A phenylalanine on a loop of NAD(+) synthase anchors the site examined here, with several side chains of a nanobody gathered around it. Every structure and binding change described is a computational prediction rather than an observation.

Target sequence: MAFGIDRSQLNDWKQQVSNGQIAFLTHYWIDNRFPNMRTVTKVGCADIEKLQKWCKDHQLNPRYIHFRDRYPHFDLFGVEQLRILREEGLQDHIDRFRIR

Starting nanobody: EVQLVESGGGVVQPGGSLRLSCAASGFTLDEYTAYWYRQAAGIERELIAYINTDDYTNYVDSVKGRFTISRDNSENTMYLQMNSLRAEDTGLYYCARTDDDDGDFPPQLLRKIHWGQGTLVTVSS

Predicted complex (target, then binder):
């Protein structure tokens, strides 16, 4: 279950994704099957080729891109989440959600 | 048992057309996002198009405007209409469906991809 974002933040992310930009949205996550997973970062882009290339450039497998809605995205968690947020200079996401 | 069977591949000249079919059994096709992938020799499978449960479609730029994905729910079959074919379109074409593809759930944790066997498209003069 995703939470910890407001409607404005979600809508801004959706707009950036729709415009073909690589966009990051970090939120809390709860699922009792995965109790150690507290946060997820959605990395979205409506340009499928750009998103696939972004994944490959970050040593991520593009087969795990979400395509169920109009906002294709890759879900980051765990060690990959922290690594990539650091590489992208998104320290504010790391600090706000206490990603370790 | 979930099965996907592709058909319609063949040899065609540049500028020609083919229609691929993906017949689904063991599940209702329109309840899942369905995908077309392409694999050229020596390259990993790459997504080229998908259709979601609301009939929204999207394509990679290299096929946009030339390929059209569609679905016939009465026959439980997805199609890929390929027009203006080019030599670089040569490859094995796979249809696919995912399991447990929740919008909020990271696919890496539970996603299983169901693949067809592939159908070969060769574009040559």
């Amino acid at each position: 279950m995703a939470f910890g974002i407001d409607r404005s933040q979600l809508n801004d992310w959706k707009q950036q994704v729709s415009n073909g930009q690589i966009a990051f949205l970090t939120h809390y996550w709860i699922d009792n099957r995965f109790p150690n997973m507290r946060t997820v970062t959605k990395v979205g882009c409506a340009d499928i080729e750009k998103l696939q290339k972004w994944c490959k450039d970050h040593q991520l497998n593009p087969r795990y891109i979400h395509f169920r809605d109009r906002y294709p995205h890759f879900d980051l968690f765990g060690v990959e989440q922290l690594r990539i947020l650091r590489e992208e200079g998104l320290q504010d996401h790391i600090d706000r959600f206490r990603i370790r | 048992e979930v099965q996907l069977v592709e058909s319609g591949g063949g040899v065609v000249q540049p500028g020609g057309s083919l229609r691929l079919s993906c017949a689904a059994s063991g599940f209702t096709l329109d309840e899942y996002t369905a995908y077309w992938y392409r694999q050229a020799a020596g390259i990993e499978r790459e997504l080229i198009a998908y259709i979601n449960t609301d009939d929204y479609t999207n394509y990679v730029d290299s096929v946009k405007g030339r390929f059209t994905i569609s679905r016939d729910n009465s026959e439980n079959t997805m199609y890929l209409q390929m027009n203006s074919l080019r030599a670089e379109d040569t490859g094995l074409y796979y249809c696919a469906r995912t399991d447990d593809d929740d919008g909020d759930f990271p696919p890496q944790l539970l996603r299983k991809i169901h693949w067809g066997q592939g159908t070969l498209v060769t574009v040559s003069s």

Numbering runs sequentially along each chain. Each step makes one or more swaps in the incumbent, the best binder so far.

Step 1 is Y50N in CDR2, where the tyrosine rests against target I48 and that phenylalanine, F67. Carrying Y50N, the binder is predicted to bind worse than the incumbent. No reliable pose emerges, but a small amide probably cannot cover these hydrophobic residues as a ring does.

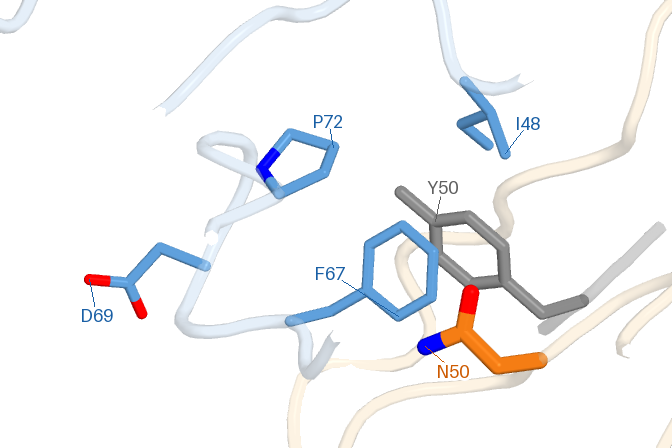
Y50N near target I48 and F67, with the old side chain gray, the new one orange and target residues blue. Throughout, dashed lines are the polar contacts of just the one model drawn; a bond that most other predictions lack is treated as absent in the text.

Step 2 tries F105S/P107F/L109Y in CDR3. F105 lies against target W29, D31, R33 and F34, P107 against target Y64 and H66, and L109 against target F34, M37 and F77. By the model's reckoning, this variant is about as good a binder as the incumbent, which stays. S105 makes only glancing contacts, while F107 reaches target W29, F34 and M37, and Y109 keeps target F34. The new phenylalanine may compensate for the lost one.

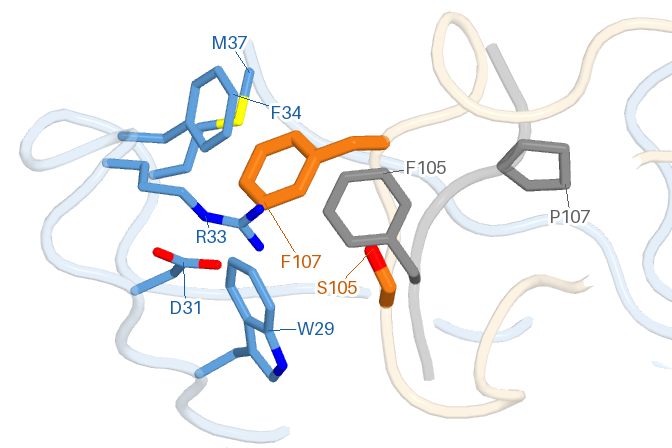
P107F and F105S near target W29, F34 and M37, with the old binder laid onto the new pose.

Step 3 combines N58H/P107S/L109I/L110V. Besides the two CDR3 packing positions just described, it alters L110, which grazes target R33, and N58 in CDR2, which touches target I48 and hydrogen-bonds to the backbone of target A46. The modelled complex is likely looser than with the incumbent. Its geometry is uncertain, and no single swap can be blamed.

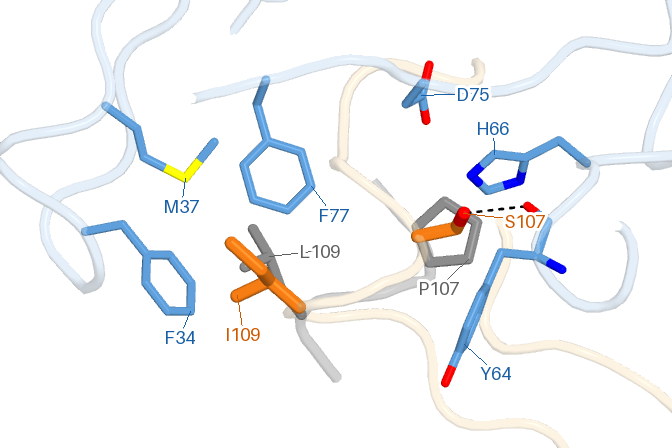
L109I and P107S near target F34, M37, Y64 and H66.

Step 4, Y50A, cuts the ring over target I48 and F67 back to a methyl group. Y50A makes predicted binding weaker. There is no dependable pose, but a polar and a nonpolar replacement both fall short, suggesting that the ring's broad surface matters.

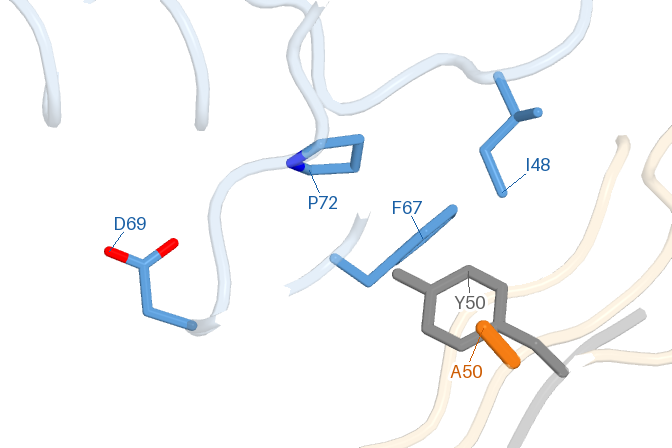
Y50A near target I48 and F67.

Step 5 brings T33I/P107F/Q108R/L110D. T33 in CDR1 touches target F67, while Q108 fits against target Y64, F74 and F77 and hydrogen-bonds to the backbone of target D75. P107 and L110 sit as before. This binder is expected to engage the target more tightly than the incumbent does, and replaces it. I33 spans target F67 and R68, and F107 meets target F34, M37 and F77. R108 gives up target F77 but forms a salt bridge with target E80, and D110 has no steady partner. Added hydrophobic packing or the charge pair could be responsible.

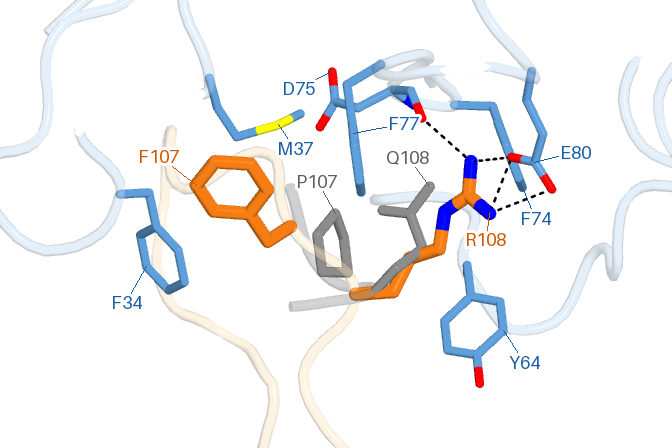
Q108R and P107F near target F34, Y64, F77 and E80.

Step 6 applies Y50N/G103D/R108Q to the new incumbent. Y50 covers target I48 and F67, G103 in CDR3 brushes target H66 and R68, and R108 pairs with target E80. Carrying these swaps, the binder is predicted to bind far worse. Without a trustworthy pose, contacts cannot apportion the loss.

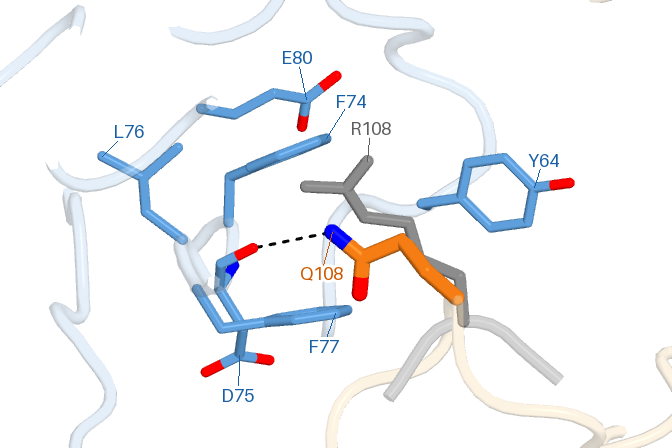
R108Q near target Y64, F74 and E80.

Step 7 takes Y50N alone, again removing the ring from target I48 and F67. By the model's reckoning, the variant is a far weaker binder than the incumbent. The pose is unresolved, but this swap could by itself account for the previous result.

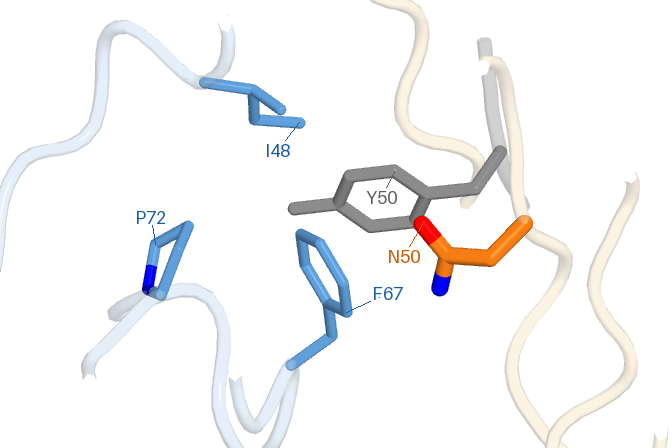
Y50N near target I48, F67 and P72.

Step 8 tries N58L/D102G/G103S/L109V. N58 bonds to the backbone of target A46, whereas the three CDR3 residues touch the target lightly or not at all in this incumbent. The computed complex is likely looser than before. No clear pose is available, though leucine's inability to make the asparagine's hydrogen bond is a plausible cause.

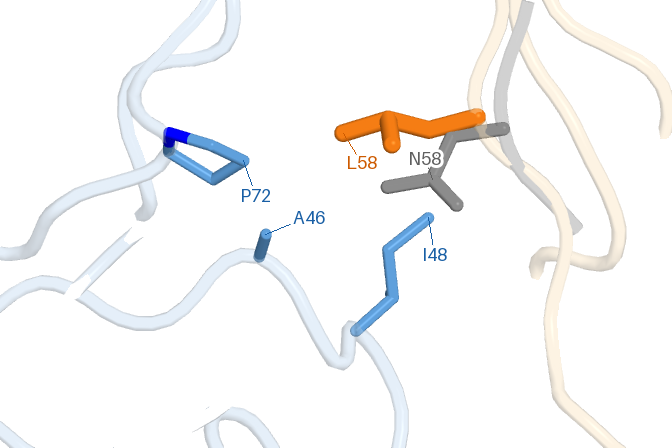
N58L near target A46 and I48.

Step 9 is F105S/F107P/R108Q, which returns positions 107 and 108 to their starting residues. F105 leans on target R33 and F34, F107 on target F34, M37 and F77, and R108 pairs with target E80. The swaps make predicted binding stronger, and all are carried forward. S105 hydrogen-bonds to target R33, P107 regains target Y64 and H66, and Q108 recovers target F77. D61 and D102 also gain backbone hydrogen bonds with target E49 and R68, respectively. Proline may help seat the loop, although its effect is not isolated.

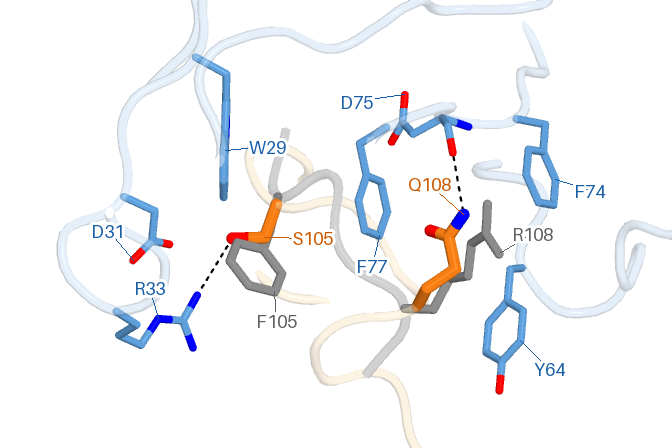
R108Q and F105S near target R33, Y64, F74 and F77.

Step 10, P107S, replaces the proline lying against target Y64 and H66. The binder bearing it is expected to engage the target about as tightly as the incumbent does, so proline stays. Serine still contacts target Y64 and hydrogen-bonds to its backbone and to target H66, while S105 loses its bond to target R33. The gains and losses appear to cancel.

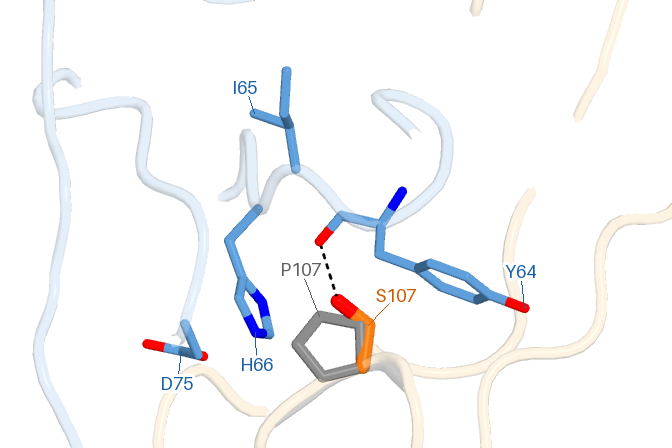
P107S near target Y64 and H66.

Step 11 spans all three CDRs with Y35I/D54Y/P107W. Y35 touches target F67, D54 forms a salt bridge with target R70, and P107 meets target Y64 and H66. Carrying these swaps, the binder is predicted to bind far worse than the incumbent. I35 loses steady contact, Y54 only skims target R68, and W107 keeps just target Y64. Losing aromatic packing and a charge pair together probably explains much of the drop.

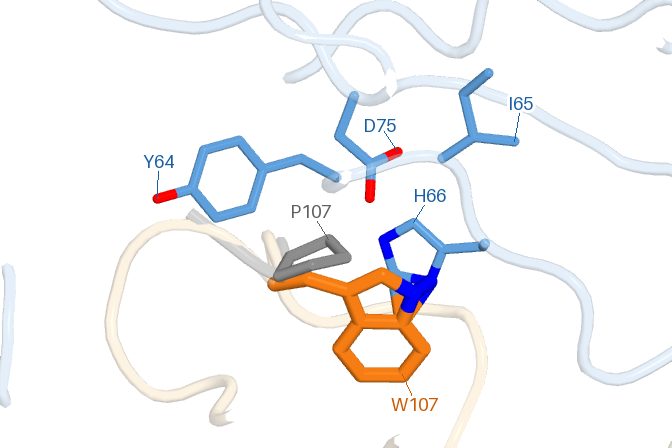
P107W near target Y64 and H66.

Step 12, N58Y, puts a ring where asparagine contacts target A46 and I48. By the model's reckoning, this variant is a far weaker binder than the incumbent. It cannot be placed reliably, but tyrosine may be too bulky for a spot so near the target backbone.

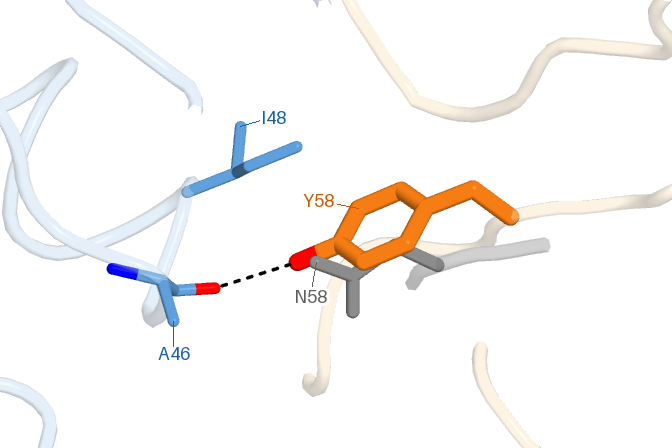
N58Y near target A46 and I48.

Step 13 combines D54T/D100N/S105N. D54 pairs with target R70, D100 in CDR3 has no regular partner, and S105 bonds to target R33. The modelled complex is likely looser than with the incumbent. Neither T54 nor N100 holds a contact, and N105 makes only faint ones. As in step 11, the missing salt bridge is a suspect.

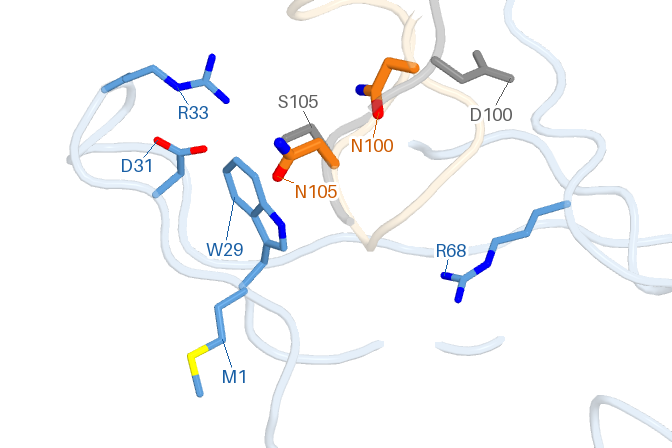
S105N and D100N near target W29, D31, R33 and R68.

Step 14, D110L, restores the starting leucine where the incumbent's aspartate now forms a salt bridge with target R33. D110L makes predicted binding stronger and is kept. L110 settles against target F34. Covering that ring seems to be worth more than the charge pair, perhaps because water competes for charged groups.

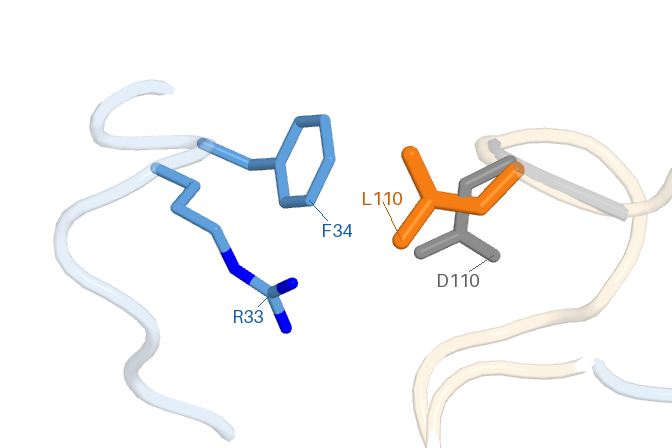
D110L near target R33 and F34.

Step 15 tries Y50M/P107T/Q108M. Y50 covers target I48 and F67, while P107 and Q108 together contact target Y64, H66, F74, D75 and F77. This binder is expected to engage the target far less tightly than the incumbent does. The pose is too uncertain to read, though disturbing two contact patches at once is probably costly.

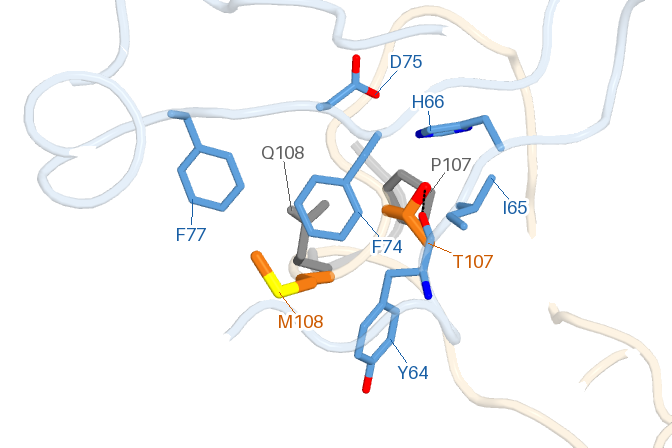
Q108M and P107T near target Y64, H66, F74 and F77.

Step 16 is Y50M/N52L/Y56W/S105Y. Alongside Y50 in CDR2, N52 bonds to the backbone of target R68 and Y56 lies against target R70, while S105 bonds to target R33 and H66. Carrying these swaps, the binder is predicted to bind worse than the incumbent. M50 and W56 keep their predecessors' packing partners and Y105 reaches target W29, but hydrogen bonds vanish at binder positions 52, 58 and 105. Packing apparently does not make up for them.

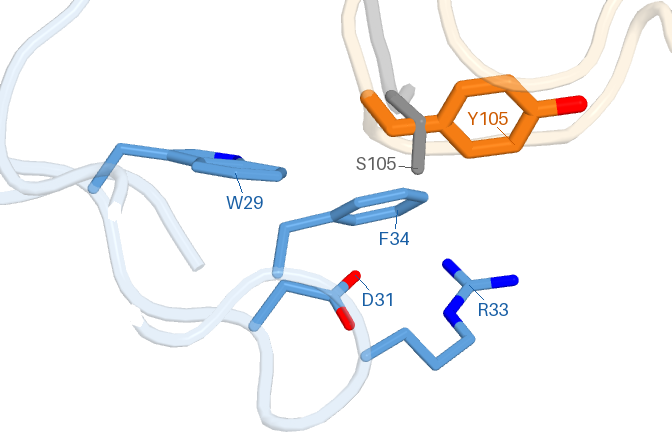
S105Y near target W29 and R33.

Step 17, G103D, adds an acid where glycine now has no steady contact. By the model's reckoning, the variant is a stronger binder than the incumbent, and takes its place. D103 forms a salt bridge with target R33 and a backbone hydrogen bond with target R68, which binder D101 and D104 also engage. These gains seem to outweigh repulsion from nearby target D31 and the loss of the bond between S105 and target R33.

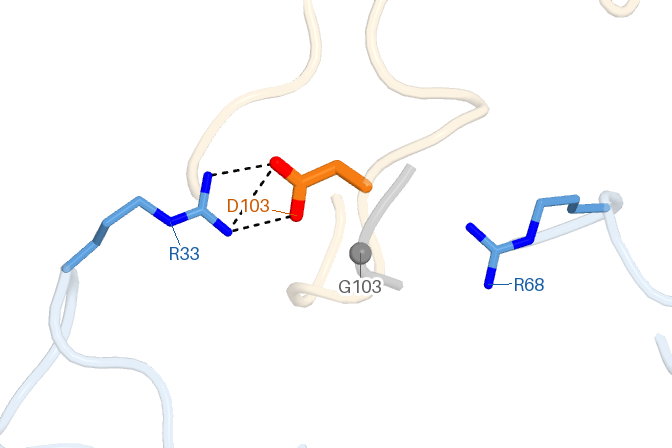
G103D near target R33 and R68.

The best design overall differs from the start by T33I/G103D/F105S and is predicted to bind far better, with a confidently modelled interface.

Its sequence: EVQLVESGGGVVQPGGSLRLSCAASGFTLDEYIAYWYRQAAGIERELIAYINTDDYTNYVDSVKGRFTISRDNSENTMYLQMNSLRAEDTGLYYCARTDDDDDDSPPQLLRKIHWGQGTLVTVSS

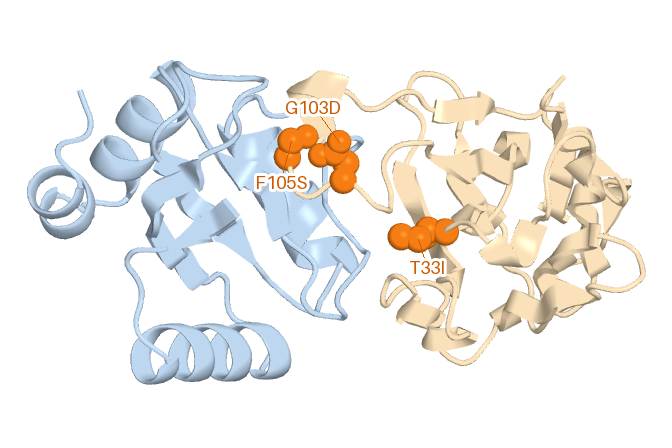
The whole final complex, with the target pale blue, the binder pale orange and side chains that differ from the start as orange spheres.

The predictions favor a binder that surrounds target F67 and I48 with broad hydrophobic side chains: Y50 most clearly, and Y35 and I33 on the evidence of combined swaps. Beside them, they favor a compact hydrogen-bonding asparagine at 58. In CDR3, P106, P107, Q108 and L109 line the target's aromatic-rich surface, with serine tolerated at 107 and leucine preferred to aspartate at 110. Acids suit the target's arginines when well placed, as with D103 at target R33 and probably D54 at target R70. The swaps to avoid are small residues at 50, a bulky ring at 58, and combinations that strip away the hydrogen bonds and salt bridges around the hydrophobic contacts.